# Mutations in a minibinder against a Stentor coeruleus protein-serine/threonine phosphatase

The target is a protein-serine/threonine phosphatase from Stentor coeruleus.

Target sequence: MEVSESLNQETTNEHIVTSIMKQIRMFLALKYCKTDNIPAEVIPRIYIGSIGSAMSKNKLQEIGITHILCVADNISPIFPEDFTYKIIKILDSPDVNITEYFQECFEYINSALANGKILVHCFAGKSRSASVIIAYLMKFKMWTFDQAYVHVKQRRPIIEPNPGFVEQLREYFDRRE

Starting binder sequence: QSLEEILRRFANALRAEIAREAMRLLDEGDDPEDILEELKRLIKRLARRFLKKNDPRVRAFDAAVDRDFADFQ

The two are predicted to dock like this:
């Protein structure tokens, strides 16, 4: 009983958490589909949004989105027959080093811009996707963090990258040379 | 009643409660971030109905909830 109980406890807790989190993810995604489902154009051909934007197939097609960059954990391609996907699994935690993913993100964004339009999204469209787009603007428009942040914030007012990502963005580009 | 059975009953009760609360919150127009915080608090509160007040498994459960909820940001 006690040894079996200990082993079953650890396994059972993980299954319970996984099942509950899947249900919550579904309900929150449905809420985003109702309340936050319009991609915002940050610069020509580059859009930012939440999971609600990513789930709005008709809007994405009307805009002419061809490529989707998802920077989130536990999100799979939603319309793999209609759009080209890249998934980069990033948790929205200040302790995550987001800068190690920037080159991969930039290459995908640039490939999409050759003949298409791209949506960059995470779950809430506030931190991870905002950080990637801010980094892109800093790199390819030669903007400071503050210039890029203000620009993206004007187009999607709810962005709020977590403090760890903000610190990483300022340090990465200020000290690159 | 085994611990596994207790936790399964907890999970089933929690899923039903989450479904009811999510349906209510979806209809009321609340901000998704506020819904997220309310659901996080609900889950932690319900876990305490099935485990002792100072049970170390409650701490592990709370930490797992906090970790997994970071994905919704």
């Amino acid at each position: 009983m006690e040894v079996s109980e200990s082993l079953n406890q650890e396994t059972t807790n993980e299954h319970i958490v996984t099942s509950i989190m899947k249900q919550i993810r579904m309900f929150l995604a449905l809420k985003y589909c109702k309340t936050d489902n319009i991609p915002a154009e940050v610069i020509p051909r580059i859009y930012i949004g939440s999971i609600g934007s990513a789930m709005s197939k008709n809007k994405l097609q009307e805009i002419g989105i061809t490529h989707i960059l998802c920077v989130a954990d536990n999100i799979s391609p939603i319309f793999p027959e209609d759009f080209t996907y890249k998934i980069i699994k990033i948790l929205d935690s200040p302790d995550v080093n987001i800068t190690e993913y920037f080159q991969e993100c930039f290459e995908y964004i640039n490939s999409a811009l050759a003949n298409g339009k791209i949506l960059v999204h995470c779950f809430a469209g506030k931190s991870r996707s905002a950080s990637v787009i801010i980094a892109y603007l800093m790199k390819f428009k030669m903007w400071t963090f503050d210039q890029a942040y203000v620009h993206v914030k004007q187009r999607r007012p709810i962005i709020e990258p977590n403090p760890g990502f903000v610190e990483q963005l300022r340090e990465y580009f200020d000290r690159r040379e | 009643q085994s611990l596994e059975e207790i936790l399964r009953r907890f999970a089933n009760a929690l899923r039903a409660e989450i479904a009811r609360e999510a349906m209510r919150l979806l209809d009321e127009g609340d901000d998704p971030e506020d819904i997220l915080e309310e659901l996080k608090r609900l889950i932690k509160r319900l876990a305490r109905r099935f485990l002792k007040k100072n049970d170390p498994r409650v701490r592990a459960f709370d930490a797992a909830v906090d970790r997994d909820f970071a994905d919704f940001q």

All structures and binding effects described here are computed; none is measured.

## 1. Binder positions 61 and 72

Once phenylalanine 61 to methionine and phenylalanine 72 to glutamine are introduced, the binder is predicted to bind more loosely than the starting design, which remains the template. Binder Phe61 has no steady target contact, whereas Phe72, also on helix 3, rests against target Met21, Ile24, Arg25, Leu28 and Phe123. The candidate cannot be placed reliably, probably because a polar amide suits this largely hydrophobic pocket poorly.

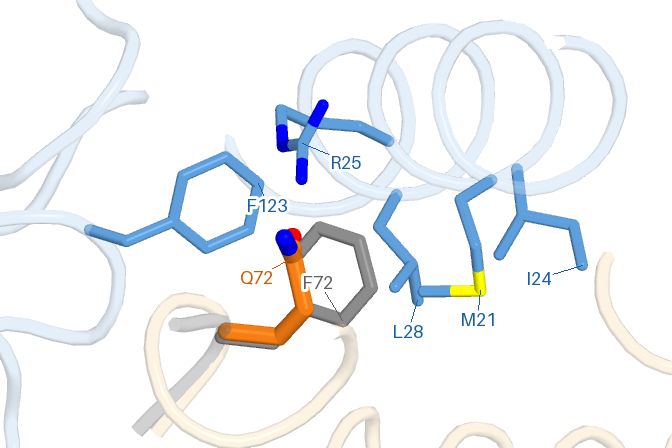
Phenylalanine 72 (gray) to glutamine (orange), with target Met21, Ile24, Arg25, Leu28 and Phe123 (blue). Throughout, dashed lines are the polar contacts of just the one model drawn; the text follows the consensus of the predictions, so the two can differ.

## 2. Binder positions 33 and 71

Assuming the binder acquires glutamate 33 to aspartate and aspartate 71 to histidine, the complex is expected to be about as stable as before. Binder Asp33, on helix 2, preserves the salt bridge to target Lys126. His71 gives up salt bridges to target Arg25 and Arg128 but replaces a like-charge approach to target Asp73 with a hydrogen bond, which may compensate. The template stands.

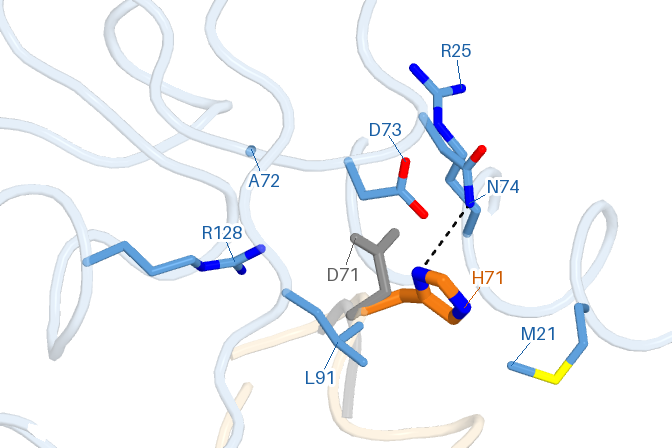
Aspartate 71 to histidine, with target Arg25, Asp73, Leu91 and Arg128.

## 3. Binder positions 3, 15 and 72

One would expect the candidate with leucine 3 to lysine, arginine 15 to glutamine and phenylalanine 72 to aspartate to bind more weakly than the template. On the template's helix 1, Leu3 grazes target Gln9 and Arg15 lies against target Gln23. No dependable complex emerges, and a charge in the pocket around binder position 72 is the likeliest cause.

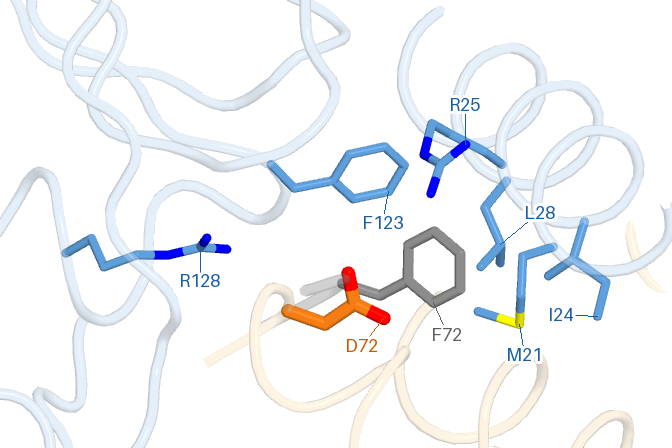
Phenylalanine 72 to aspartate, overlaid on the template's pose, with target Met21, Ile24, Leu28 and Phe123.

## 4. Binder positions 33 and 43

Modelled against the target, glutamate 33 to lysine with isoleucine 43 to threonine gives a loss in affinity. The binding mode becomes uncertain, and either mutation could be responsible. Binder Lys33 would face a like charge in target Lys126, while Thr43 offers target Ile24 a smaller, more polar partner.

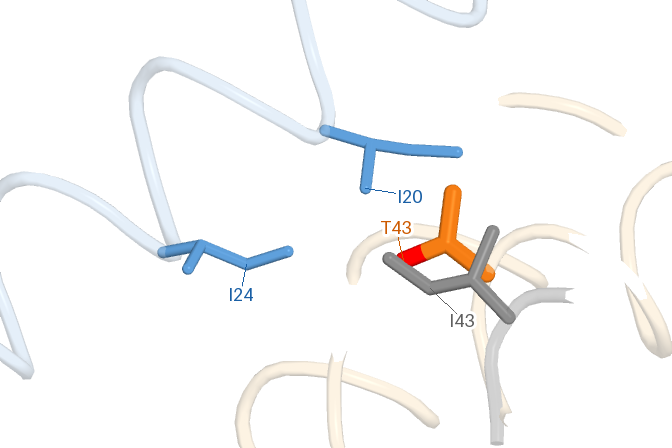
Isoleucine 43 to threonine, with target Ile20 and Ile24.

## 5. Binder positions 7 and 11

With leucine 7 to methionine and alanine 11 to arginine, the binder's predicted hold is essentially unchanged, and neither mutation is kept. Binder residue 7 only brushes the target in either form. Arg11 meets target Ile16 as alanine does, suggesting room for a long, flexible side chain.

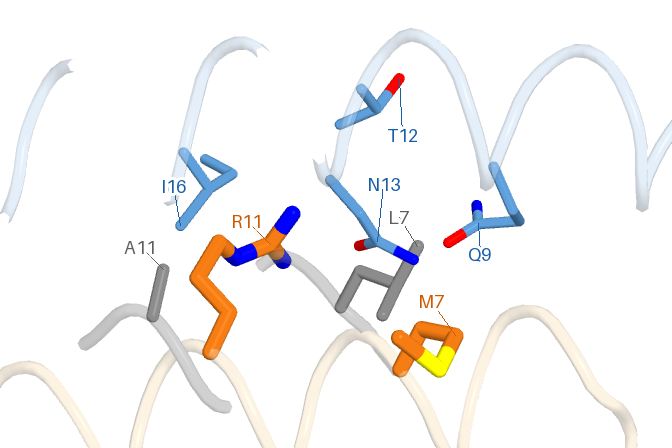
Leucine 7 to methionine and alanine 11 to arginine, with target Asn13 and Ile16.

## 6. Binder positions 30 and 33

The binder with aspartate 30 to serine and glutamate 33 to glutamine is predicted to be comparable to the template, which stays. Its loop residue Ser30 makes a backbone hydrogen bond to target Lys31. Gln33 loses the salt bridge with target Lys126 but still touches it and hydrogen-bonds to target Tyr32, so that charge pair appears replaceable.

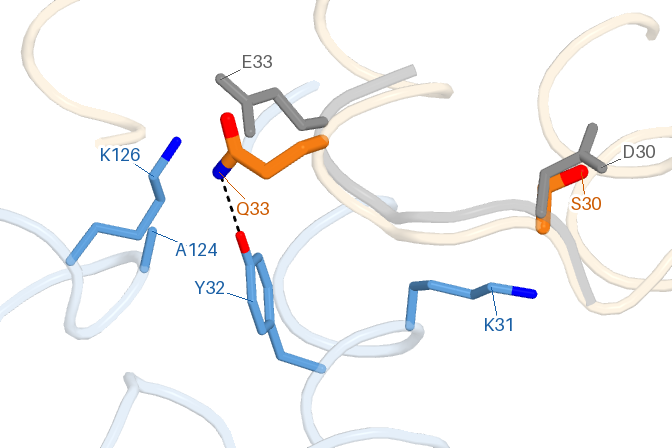
Aspartate 30 to serine and glutamate 33 to glutamine, with target Lys31, Tyr32 and Lys126.

## 7. Binder positions 64 and 73

Once alanine 64 to arginine and glutamine 73 to arginine are introduced, the binder is predicted to bind more tightly. Binder Arg64 forms a salt bridge with target Glu14, where alanine has no lasting contact. The terminal Arg73 keeps a backbone hydrogen bond with target Ala124, adds a salt bridge to target Asp92 and bonds to the backbone of target Glu160, although it nears the positive target Lys126. Both new charge pairs plausibly help, but their shares cannot be separated. This candidate becomes the template.

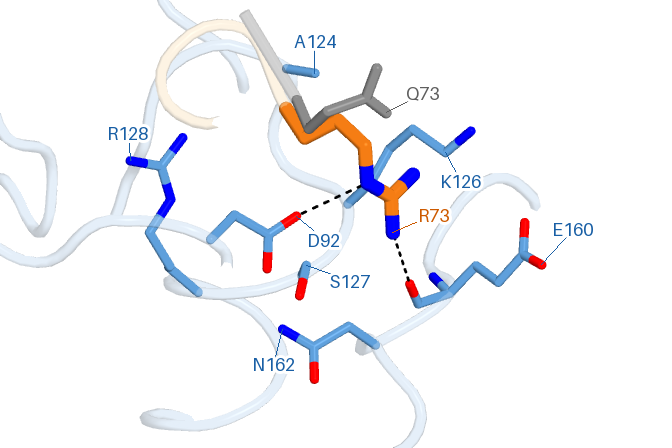
Glutamine 73 to arginine, with target Asp92, Ala124, Lys126 and Glu160.

## 8. Binder positions 11, 72 and 73

Assuming the binder acquires alanine 11 to arginine, phenylalanine 72 to glutamate and arginine 73 to glutamate, the complex is expected to be far less stable. Its geometry is unresolved. Since binder Arg11 is tolerated in candidate 5, suspicion falls on the glutamates: one would enter the hydrophobic pocket, and the other would repel target Asp92.

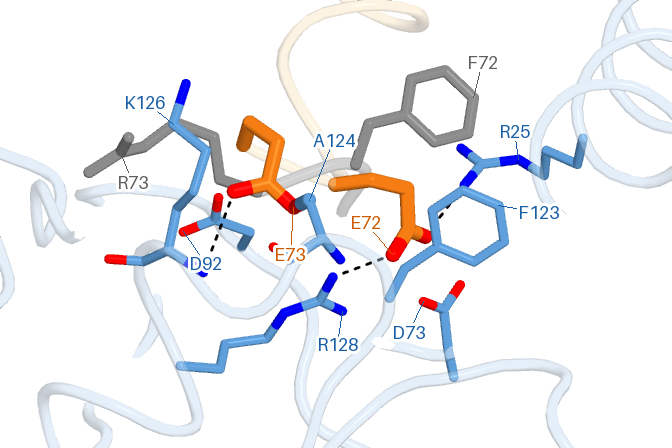
Phenylalanine 72 and arginine 73 to glutamate, with target Arg25, Asp92 and Phe123.

## 9. Binder positions 26, 28 and 72

One would expect leucine 26 to valine, glutamate 28 to isoleucine and phenylalanine 72 to glycine together to weaken binding. Binder Val26 retains its contacts with target Lys31 and adds target Phe27, while Ile28 gives up only a marginal contact. Gly72 has no side chain to fill the pocket, which probably accounts for the loss.

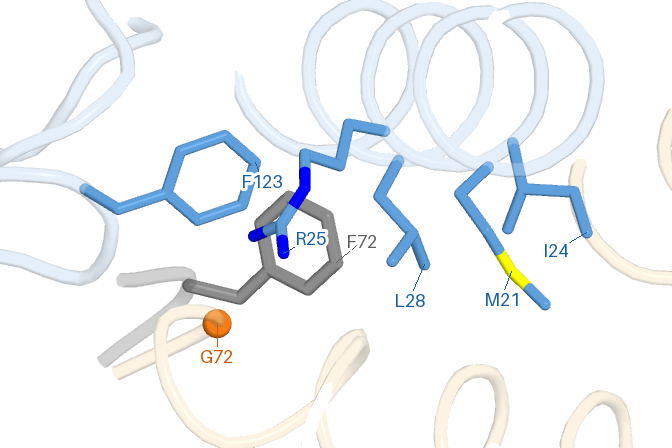
Phenylalanine 72 to glycine, with target Met21, Ile24, Leu28 and Phe123.

## 10. Binder positions 26, 67 and 72

Modelled against the target, leucine 26 to glutamine, arginine 67 to methionine and phenylalanine 72 to glutamine give a large loss in affinity. Template Leu26 leans on target Lys31, and Arg67 skims target Leu91. As in candidate 1, a binder carrying Gln72 finds no convincing placement, although the other mutations may contribute.

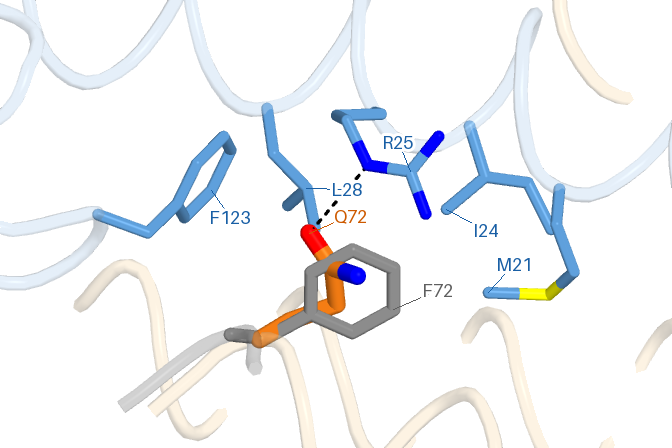
Phenylalanine 72 to glutamine, with target Met21, Ile24, Leu28 and Phe123.

## 11. Binder positions 29 and 69

With glycine 29 to serine and phenylalanine 69 to glutamate, the binder's predicted hold loosens, and its position becomes uncertain. Template Phe69 covers target Met21 and Ile24, nonpolar partners likely to disfavor a carboxylate. Binder Gly29 scarcely reaches target Lys31, though replacing it could strain the loop.

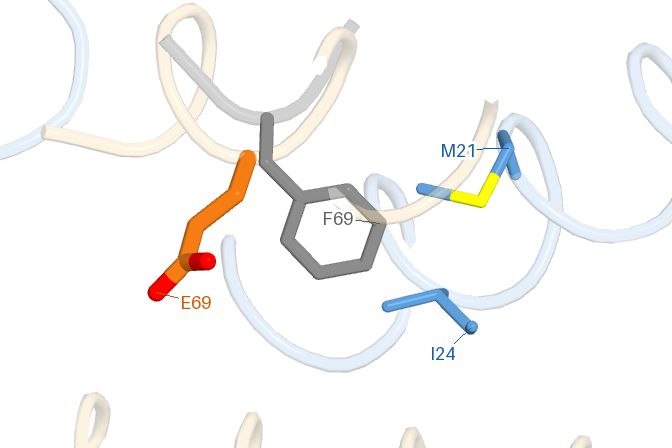
Phenylalanine 69 to glutamate, with target Met21 and Ile24.

## 12. Binder positions 4 and 68

The binder with glutamate 4 to arginine and aspartate 68 to glutamate is predicted to roughly match the template, which is retained. Binder Arg4 removes a like charge near target Glu10 without gaining a steady partner, and Glu68 touches target Met21 just as aspartate does.

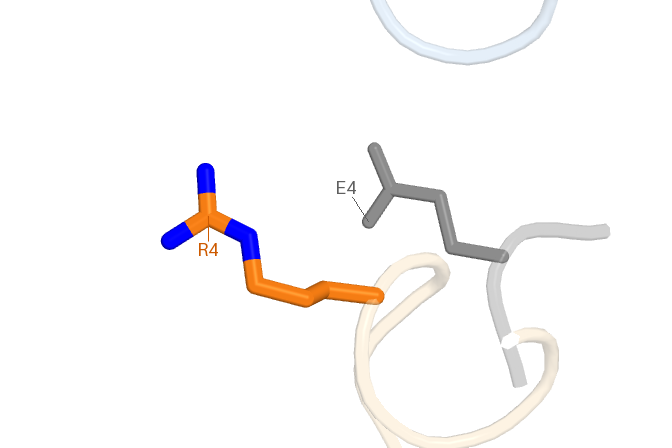
Glutamate 4 to arginine, with the template overlaid on the new pose and no target residue near enough to draw.

## 13. Binder positions 25 and 33

Once leucine 25 to glutamine and glutamate 33 to tyrosine are introduced, the binder is predicted to bind more loosely. Binder Tyr33 trades the salt bridge with target Lys126 for broader packing and hydrogen bonds to target Asp36 and Arg156. Gln25 engages target Phe27 and Lys31, while binder Leu26 lets go of that lysine. These contacts do not readily explain the loss.

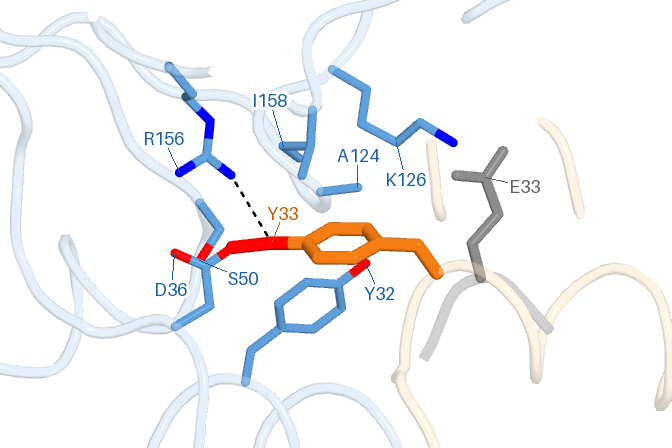
Glutamate 33 to tyrosine, with target Tyr32, Asp36, Lys126 and Arg156.

## 14. Binder positions 11, 68 and 70

Assuming the binder acquires alanine 11 to valine, aspartate 68 to leucine and alanine 70 to glutamate, the complex is expected to be about as stable as before. Binder Val11 additionally reaches target Ile20, Leu68 adds target Val17, and Glu70 stays peripheral. The extra nonpolar contact brings no evident net benefit, and the template is unchanged.

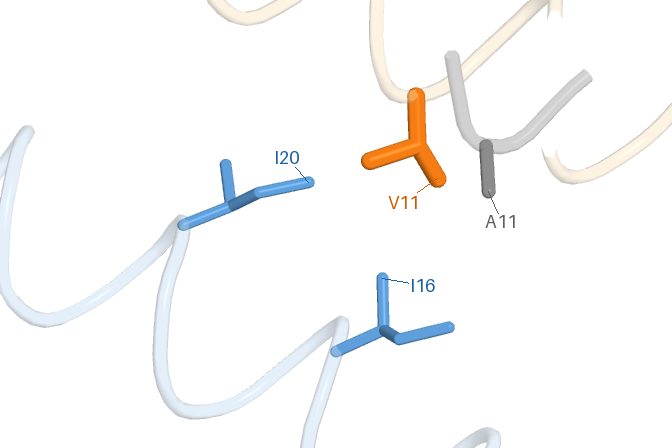
Alanine 11 to valine, with target Ile16 and Ile20.

## 15. Binder positions 22, 26 and 33

One would expect the candidate with alanine 22 to methionine, leucine 26 to aspartate and glutamate 33 to alanine to bind more tightly than the template. Binder Met22 spans target Gln23, Ile24 and Phe27, where alanine meets only the last. Asp26 also touches target Phe27 and forms a salt bridge with target Lys31. Together these gains seem to outweigh the loss of the salt bridge to target Lys126 with Ala33. All three mutations enter the template.

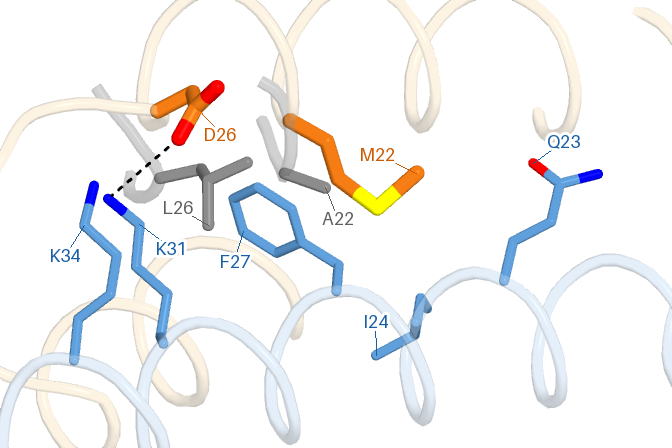
Alanine 22 to methionine and leucine 26 to aspartate, with target Gln23, Ile24, Phe27 and Lys31.

## 16. Binder positions 8 and 72

Modelled against the target, arginine 8 to threonine with phenylalanine 72 to methionine gives a gain in affinity. Binder Thr8 hydrogen-bonds to target Gln9 and Asn13, which arginine merely grazes. Met72 holds target Ile24, Arg25, Leu28 and Phe123, suggesting that the pocket needs hydrophobic bulk but not necessarily a ring. Elsewhere, binder Ile43 picks up target Met21 and Arg64 gains target Val17 and Thr18, while Arg73 loses its bonds to target Ala124 and Glu160. Neither mutation is tested alone, and both join the template.

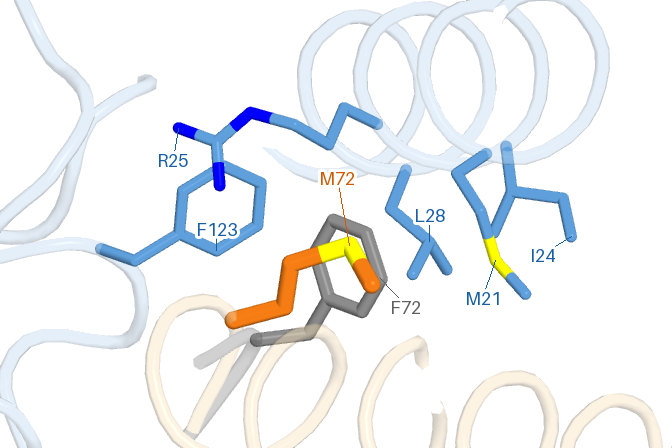
Phenylalanine 72 to methionine, with target Ile24, Arg25, Leu28 and Phe123.

## 17. Binder positions 32, 35 and 36

With proline 32 to valine, isoleucine 35 to valine and leucine 36 to isoleucine, the binder's predicted hold loosens greatly. Binder residues 32 and 36 keep their partners, but the shorter Val35 loses target Phe27 and Leu28, and Asp26 loses its salt bridge to target Lys31. Thinner packing may be responsible, and the added beta-branched side chains could also unsettle binder helix 2.

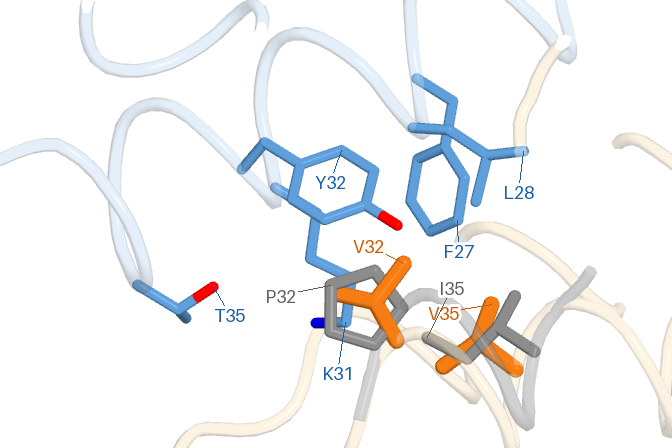
Proline 32 and isoleucine 35 to valine, with target Phe27, Leu28, Lys31 and Tyr32.

## 18. Binder positions 11 and 35

The binder with alanine 11 to tryptophan and isoleucine 35 to tyrosine is predicted to be far weaker than the template. Binder Trp11 lies against target Ile16 and Val17, but Tyr35 makes no lasting contact, and binder Leu14 and Ile18 both lose target Ile20. The bulky rings may prevent the helices from seating closely.

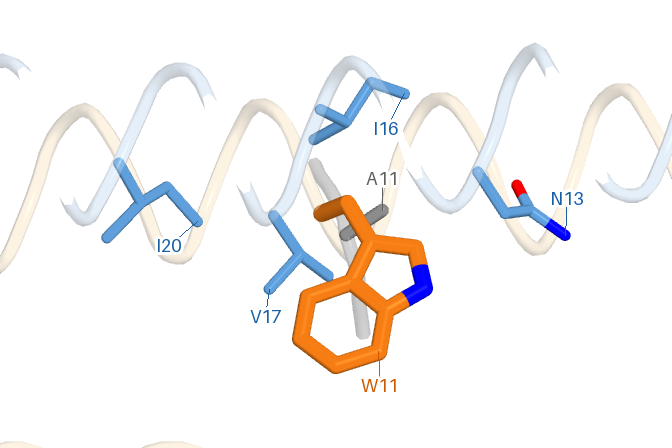
Alanine 11 to tryptophan, with target Asn13, Ile16, Val17 and Ile20.

## The best design and what the predictions favor

Candidate 16, which inherits the mutations of candidates 7 and 15, is the best design. It has a confidently modelled interface and is predicted to bind far better than the starting binder.

Final binder sequence: QSLEEILTRFANALRAEIAREMMRLDDEGDDPADILEELKRLIKRLARRFLKKNDPRVRAFDARVDRDFADMR

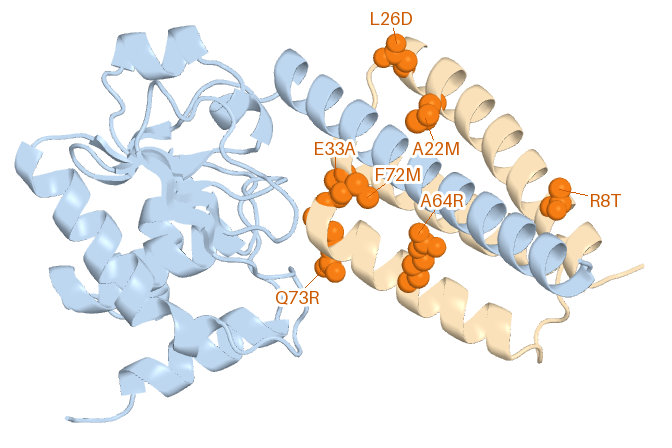
The final complex, with the target pale blue, the binder pale orange and side chains that differ from the start as orange spheres.

The predictions favor hydrophobic cover along the target helix bearing Ile16, Ile20, Met21, Ile24, Phe27 and Leu28. Binder Leu14, Ile18, Met22, Ile35, Leu36, Leu39, Ile43 and Phe69 supply much of it, with methionine or phenylalanine at binder position 72 filling the pocket beside target Phe123.

Around this core they favor complementary polar groups: binder arginines at 64 and 73 for target Glu14 and Asp92, aspartate at 26 for target Lys31, and threonine at 8 for target Gln9 and Asn13. Binder Asp71 pairs with target Arg25 and Arg128, though histidine appears tolerated, and binder position 33 needs no salt bridge.

The changes to avoid, inferred from mutations tested in combination, are polar or charged residues or glycine at binder position 72, an acid at 69, and a shorter or aromatic side chain at 35.